Scientist: The target is a type II toxin-antitoxin system PemK/MazF family toxin from Actinomycetes.

Its sequence is: MSVPVYAGGIYYVVDDKLRLIPDEERQLHDTRRPVLVVTGSTANGDIRWPFVLACPISGSTSRKTRYDVQLAAGQGGVTKKCWIRVPAVQPLMKDVLGDRLGTLEERLLSQVQARLAQYLGMIDDNTG

The starting antibody Fv, numbered sequentially along each chain, is: VH: QITLKESGPTLVKPTQTLTLTCTFSGFLLNKSYIAVSWIRQPPGKALEWLASINGADQKFYNPSLKSRLTVTKDTSKNQVVLTMTNMDPVDTATYYCARELLTSFDYWGQGTLVTVSS VL: DIQMTQSPSSLSTSVGDRVTITCRASQDIDPELAWYQQKPGKAPKLLIYDADRLRSGVASRFSGSGSGTDFTFTISSLQPEDVATYFCQQGYGSTSTFGQGTKLEIK

Here is the predicted structure of the unmutated complex.
């Protein structure tokens, strides 16, 4: 049974379904990791479209990137300080999304969208 | 290319409402990660962020001043408007508007000094 | 509310000297930290964003470093035109706060 999918929603996904930042530690089998859905409402709501784009979330500082967005405990339903791994944005089937932990507040989602745009080369520093 | 300019009164009496307009050019205010922000600086003191409004019409306010502040935009005129109620002499400052990108203020207006005097 | 403590409040040094200014945040804001230069009568100018990224067109003698709550701004070799007040700024979450500023002068 699939859950409703929303931009800014944070969902559990079985960890072995995810590609992670190189050398990031993980536990195999039955370990779930939160992911942030970043696809828009059109794709998320289309019952005939099976994909979302999502960013994995990690508590590890050893592989933190400049594009990561920090979450404090309680933000989006996470229980401890962690980071949204924007460079690990990846397609997932909607049916691998588990229970929803929560939803990011709008300003945090906007920061993730800014980091995605930066990572994709859509934001130029053109100040000369 | 990118410019912002503040306009409005330079003298306001205590208890009056201040209305300032930021007119900008060279960019569009049409993305959630681009905003126009209002920052003030009392003479010889630190900068104080007041409010921001982004291209998705989301509005953010300094919590200590939120009850006194309103920010709006008119994208057809490339304008952002700040309203601040119940002005007091301690609100005397230079008021700036700035473009906010990636949580930093990369372009600033020249600023306008607003004096609040009884 | 995130407090930003900047030090020193003023600094007087010689052309060619290395300048170091620090900012401490009351909580982890990494990497949402920026550094600005402000000359008298002028608006601030953004020099460093994301703690350590030099804005395009800014001289390479300026740099930023740090993580977590502790951040450092450095001028590797002070030039006469660098006389200004310098501010740090945090942009984490839904608020923004500035440091108190460091007035830099040449002896």
């Amino acid at each position: 049974m699939s859950v409703p999918v929303y931009a800014g929603g944070i969902y559990y996904v079985v960890d072995d379904k995810l590609r992670l930042i190189p050398d990031e530690e993980r536990q195999l089998h039955d370990t779930r990791r939160p992911v942030l859905v970043v696809t828009g409402s059109t794709a998320n709501g289309d019952i005939r479209w099976p994909f979302v784009l999502a960013c994995p979330i990690s508590g590890s500082t050893s592989r933190k990137t400049r594009y990561d967005v920090q979450l404090a405990a309680g933000q989006g339903g996470v229980t401890k300080k962690c980071w949204i791994r924007v460079p690990a944005v990846q397609p997932l089937m909607k049916d691998v999304l588990g229970d929803r932990l929560g939803t990011l507040e709008e300003r945090l989602l906007s920061q993730v969208q800014a980091r995605l745009a930066q990572y994709l080369g859509m934001i130029d520093d053109n100040t000369g | 290319q990118i410019t912002l300019k503040e306009s409005g009164p330079t003298l306001v009496k205590p208890t009056q409402t201040l209305t300032l307009t930021c007119t900008f050019s060279g960019f569009l205010l049409n993305k959630s990660y681009i905003a126009v922000s209002w920052i003030r600086q009392p003479p010889g003191k630190a900068l104080e962020w007041l409010a921001s409004i982004n291209g998705a019409d989301q509005k953010f306010y300094n919590p200590s001043l939120k009850s006194r502040l309103t920010v709006t935009k008119d994208t057809s005129k490339n304008q952002v408007v700040l309203t601040m109620t119940n002005m007091d002499p301690v609100d005397t400052a230079t008021y700036y508007c700035a473009r906010e990108l990636l949580t930093s203020f990369d372009y600033w207006g020249q600023g306008t000094l607003v004096t609040v005097s009884s | 509310d995130i407090q930003m403590t900047q030090s020193p409040s003023s600094l007087s040094t010689s052309v060619g000297d290395r300048v170091t200014i620090t900012c401490r945040a009351s909580q982890d804001i990494d990497p949402e930290l920026a550094w600005y230069q402000q000359k008298p009568g002028k608006a601030p100018k953004l020099l460093i964003y994301d703690a350590d990224r030099l804005r395009s067109g800014v001289a390479s003698r300026f740099s930023g470093s740090g993580s977590g709550t502790d951040f450092t701004f450095t001028i590797s070799s002070l030039q006469p035109e660098d006389v200004a007040t310098y501010f740090c700024q945090q942009g984490y979450g839904s608020t923004s706060t500035f440091g108190q500023g460091t007035k830099l002068e040449i002896k």

All structures and effects on binding here are computed predictions, untested by experiment.

The first round combines L:D28Y, L:R55S and L:G91Y, with L: marking the light chain, H: the heavy chain and no prefix the target. What happens?

Colleague: Predicted affinity is far lower. In the parent sequence, L:D28 forms a salt bridge with K81 and a hydrogen bond with Q70, L:R55 rests against T127, and L:G91 grazes Q111. The variant cannot be placed reliably on the target. Lost charge pairing or crowding at the glycine could be responsible, but the effects cannot be separated.

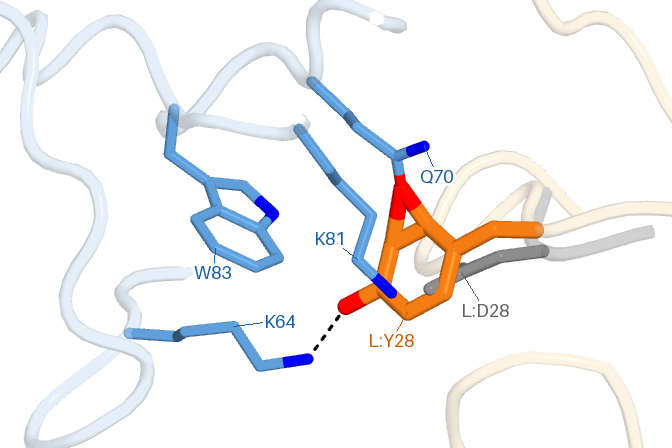
L:D28Y is shown with K64, Q70, K81 and W83, with the old side chain gray, the new one orange and target residues blue. These views use one predicted model apiece and draw its polar contacts as dashes; the text counts only contacts that most of the models share.

Scientist: What about L:D28K, L:Y92Q and L:G93D, again on the starting sequence?

Colleague: They are predicted to impair binding severely. Originally, L:Y92 lies against Q70 and hydrogen bonds to its backbone and to Q75, while the backbone of L:G93 bonds to R107. No dependable pose emerges for the variant. Putting lysine beside K81, removing the aromatic ring and replacing a flexible glycine are all plausible costs.

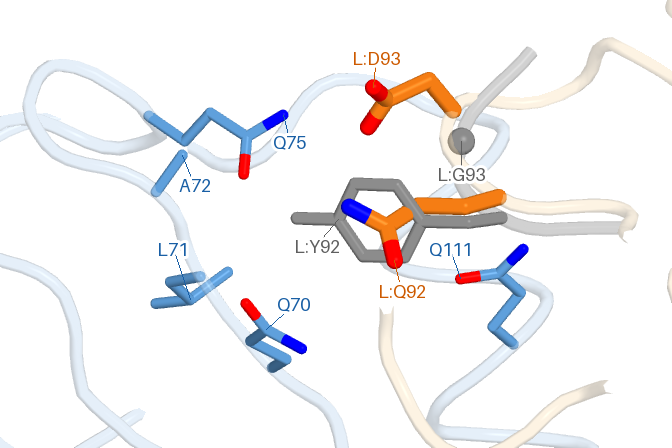
L:Y92Q and L:G93D are overlaid on the parent pose with Q70, L71, A72, Q75 and Q111.

Scientist: How does H:Y33R fare?

Colleague: Predicted affinity is about the same, so the tyrosine stays. Its ring lies across Q113, A114, A117 and I123. Arginine keeps all but Q113, presumably through its long hydrocarbon stem, and hydrogen bonds to the G128 backbone. Elsewhere, L:D30 switches its salt bridge from K64 to R63.

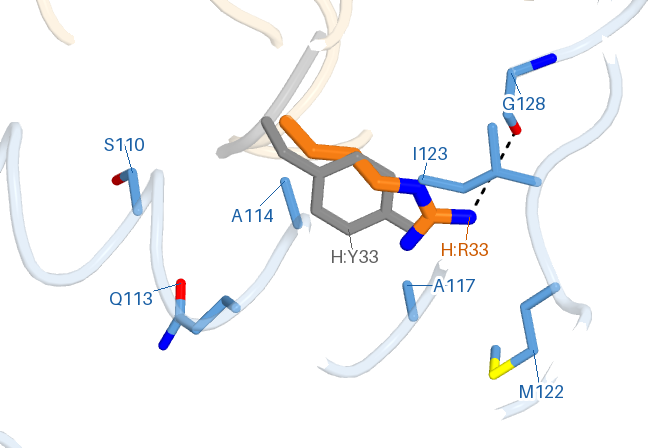
H:Y33R is shown with Q113, A114, A117, I123 and G128.

Scientist: What does L:D30K do?

Colleague: The modelled interface deteriorates sharply. The aspartate pairs with K64 and bonds through its backbone to Q70, whereas the lysine variant has no trustworthy placement. As the only mutation, it accounts for the loss, probably by turning attraction to K64 into repulsion.

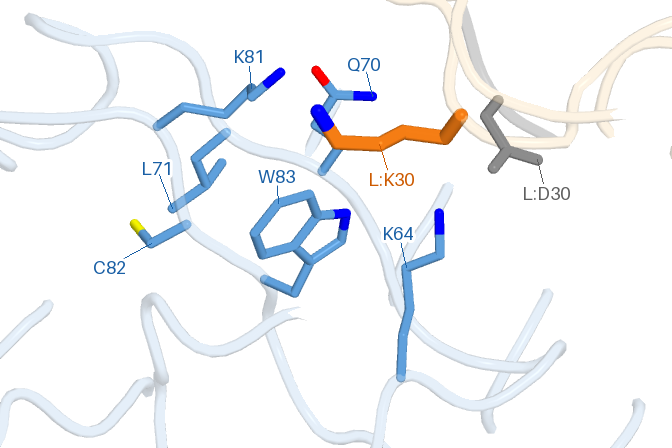
L:D30K is overlaid on the parent pose near K64, Q70, K81 and W83.

Scientist: And L:D50S, L:R53K and L:S56I together?

Colleague: Predicted binding is essentially unchanged, and none is kept. L:S50 gives up the salt bridge to R115, L:K53 still holds a positive charge against R66, and L:I56 settles against N126, where serine only brushed D125 and G128. Gains and losses may cancel, or each may be small.

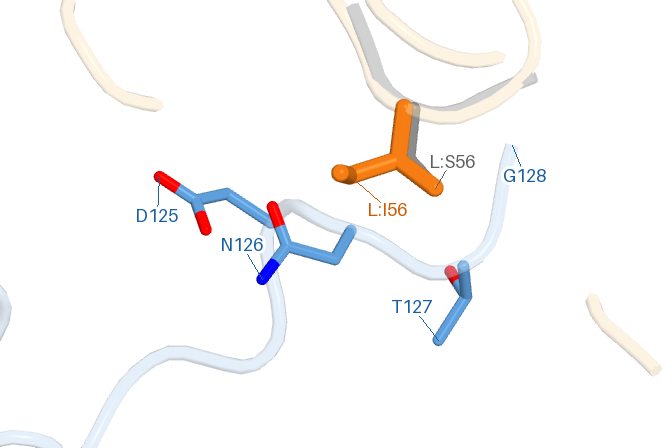
L:S56I is shown with D125, N126, T127 and G128.

Scientist: What comes of L:E32Q?

Colleague: It is predicted to improve binding, and it enters the parent sequence. The glutamate's salt bridge with R115 gives way to a hydrogen bond from glutamine to Q111, and H:L102 now lies against R115. Perhaps removing the charge frees the arginine to meet that leucine. A salt bridge does not always repay the cost of stripping water from its charges.

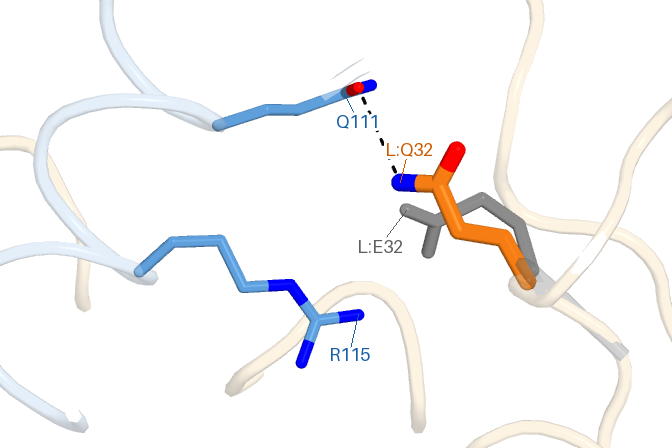
L:E32Q is shown with Q111 and R115.

Scientist: On that background, what do H:Q58N, L:Q32N and L:T95S do?

Colleague: Predicted affinity is higher, and all three carry forward. Each trims a side chain while keeping its polar group. H:N58 stays against E106 and hydrogen bonds to it instead of S110, which H:N54 picks up. L:N32 bonds to R115 instead of Q111, and neither residue at L:95 has a steady target contact. L:D28 also gains a salt bridge to K64, while L:Y92 loses its bond to Q75. This round alone cannot apportion the credit.

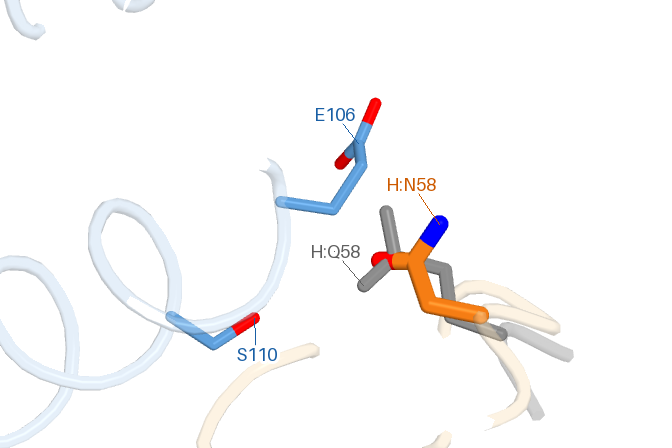
H:Q58N is shown with E106 and S110.

Scientist: What if L:S95T reverses just one of those?

Colleague: The modelled interface deteriorates, so serine stays. Serine has no steady contact and threonine merely grazes R107, so direct contacts explain little. However, H:L102 loses its packing against R115, suggesting that the extra methyl group acts through the arrangement of neighboring loops.

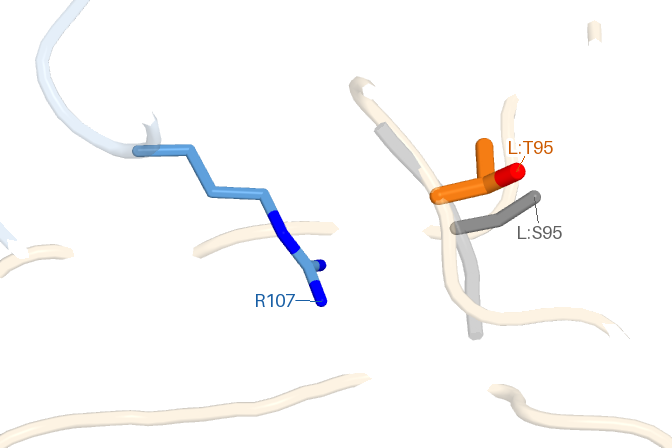
L:S95T is shown with R107.

Scientist: How about L:G91R?

Colleague: Predicted affinity is much lower. In the parent sequence, the glycine backbone now hydrogen bonds to Q111, which arginine hardly reaches. The contacts of H:N54 with S110, H:L102 with R115 and L:D28 with K64 also disappear. Such widespread losses suggest that a large side chain here disturbs how the whole antibody sits.

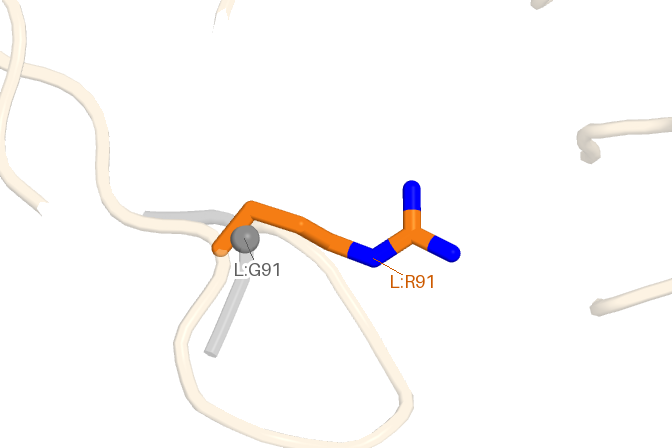
L:G91R is shown with no target residue close enough to draw.

Scientist: What happens with L:D52Q, L:S56H and L:G91E?

Colleague: The combination is predicted to impair binding and is dropped. L:Q52 loses the aspartate's salt bridge to R66, while L:H56 touches N126 as serine did. L:E91 trades the backbone bond to Q111 for packing and a salt bridge with R107. Hydrogen bonds from L:Y49 to D125 and L:D50 to Q118 also go. The new contacts apparently fail to compensate, though no single mutation can be blamed.

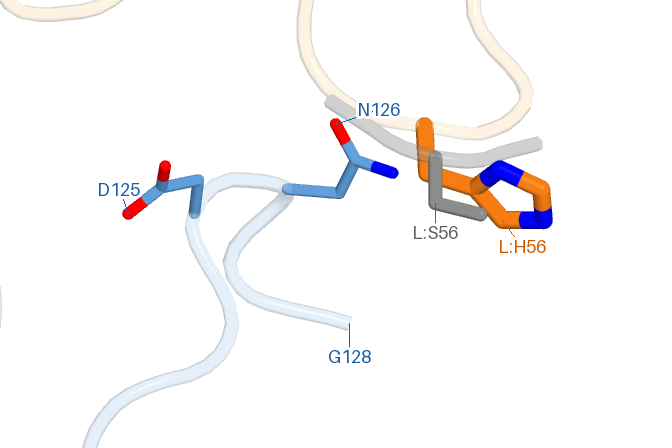
L:S56H is shown with D125, N126 and G128.

Scientist: What is the effect of L:S94R?

Colleague: Predicted affinity stays roughly level, and the parent sequence stands. Serine only skims R107, whereas arginine forms a salt bridge with E105, and H:Y107 gains contact with G128. The contacts do not explain why these additions bring no benefit.

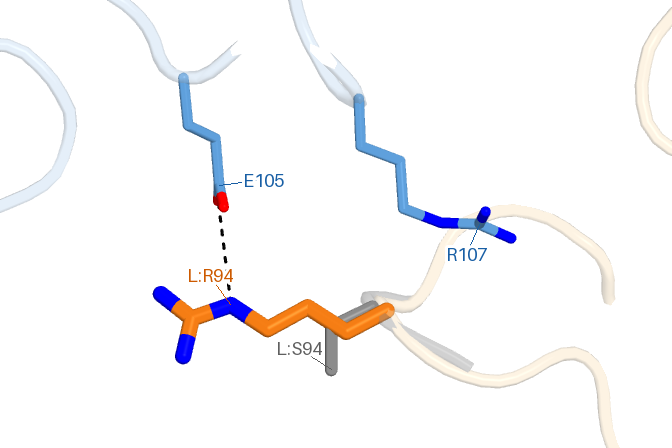
L:S94R is shown with E105 and R107.

Scientist: And H:Y33N, H:F60D and H:L102D?

Colleague: Modelled binding is greatly impaired. In the parent sequence, H:Y33 covers Q113, A114, A117 and I123, H:F60 leans on E106 and R107, and H:L102 nestles among A114, R115, Q118 and I123. The variant yields no reliable complex. Small polar or charged groups probably cover this partly nonpolar surface poorly, although their individual costs are unknown.

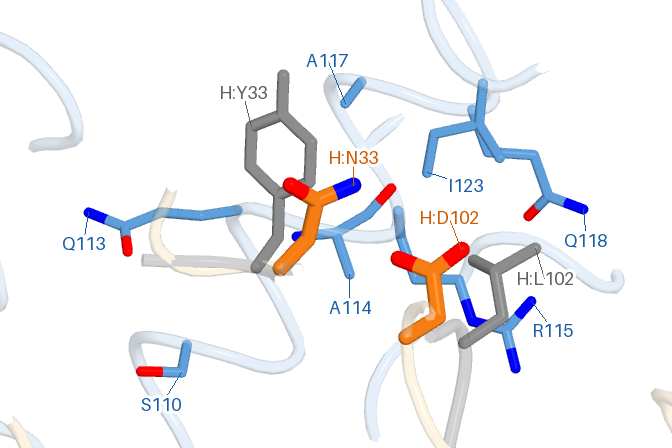
H:Y33N and H:L102D are overlaid on the parent pose with Q113, A114, R115, A117, Q118 and I123.

Scientist: Where does L:R55T lead?

Colleague: It makes no appreciable difference to predicted binding, so arginine remains. Marginal contact with D125 and T127 becomes marginal contact with N126, and L:Y49 loses its hydrogen bond to D125. These contacts with the target's tail seem to contribute little.

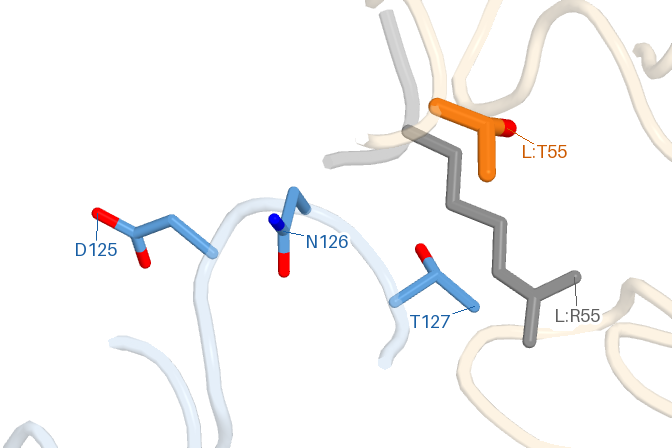
L:R55T is shown with D125, N126 and T127.

Scientist: What about L:N32E, which restores the starting residue?

Colleague: Predicted affinity is lower, and asparagine is retained. Its hydrogen bond to R115 becomes a salt bridge, but H:L102 comes away from R115, and the links from L:D28 to K64 and L:D50 to Q118 are lost. Together with L:E32Q, this suggests that a neutral amide suits the surrounding contacts better than glutamate does.

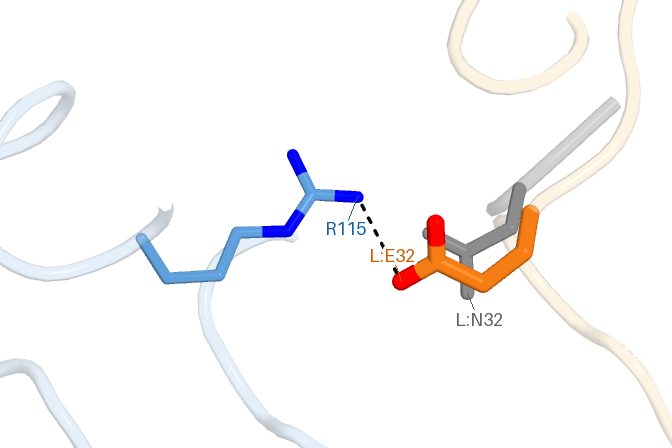
L:N32E is shown with R115.

Scientist: How does L:P31Y turn out?

Colleague: The modelled interface improves, and the mutation is kept. Proline rests against R66, while tyrosine only brushes K64. Next door, L:D30 gains packing against Q70 and a hydrogen bond to W83, although L:D28 loses its salt bridge to K64 and L:N32 its bond to R115. Tyrosine's own contact does not explain the gain. Replacing the rigid proline may let the loop settle differently.

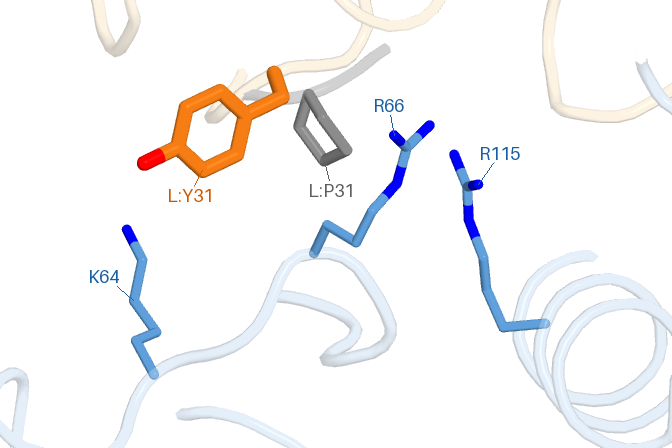
L:P31Y is shown with K64, R66 and R115.

Scientist: Which design is best overall?

Colleague: The one carrying H:Q58N, L:P31Y, L:E32N and L:T95S. Its predicted binding is far better than that of the start, and its interface is modelled with confidence.

Its sequence is: VH: QITLKESGPTLVKPTQTLTLTCTFSGFLLNKSYIAVSWIRQPPGKALEWLASINGADNKFYNPSLKSRLTVTKDTSKNQVVLTMTNMDPVDTATYYCARELLTSFDYWGQGTLVTVSS VL: DIQMTQSPSSLSTSVGDRVTITCRASQDIDYNLAWYQQKPGKAPKLLIYDADRLRSGVASRFSGSGSGTDFTFTISSLQPEDVATYFCQQGYGSSSTFGQGTKLEIK

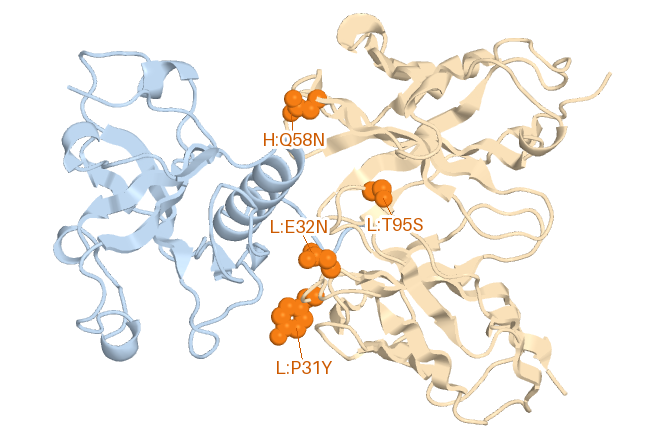
The final complex is shown with the target pale blue, the binder pale orange and side chains that differ from the start as orange spheres.

Scientist: So what does this target want from a binder?

Colleague: The predictions favor side chains with ample nonpolar surface along the target's helix and nearby I123. H:Y33 and H:L102 cover the patch around A114, while H:F60 covers E106 and R107. Arginine is tolerated at H:33, but making all three small and polar is strongly disfavored.

On the light chain, they favor an acid at L:30 facing K64, and probably another at L:28 facing K81. Glycine is preferred at L:91, where its backbone meets Q111. L:Y92 and L:G93 engage Q70, Q75 and R107, though their importance is inferred only from contacts and a combined mutation. The models also prefer a neutral amide over glutamate at L:32, serine over threonine at L:95 and tyrosine over proline at L:31. Asparagine fits at H:58, but its own contribution is not isolated.

The clearest things to avoid are a positive charge at L:30 and a bulky residue at L:91. Changes facing the target's tail bring no predicted gain, and an added salt bridge is no guarantee of one. Each new contact has to be weighed against what it displaces, particularly the packing of H:L102 against R115.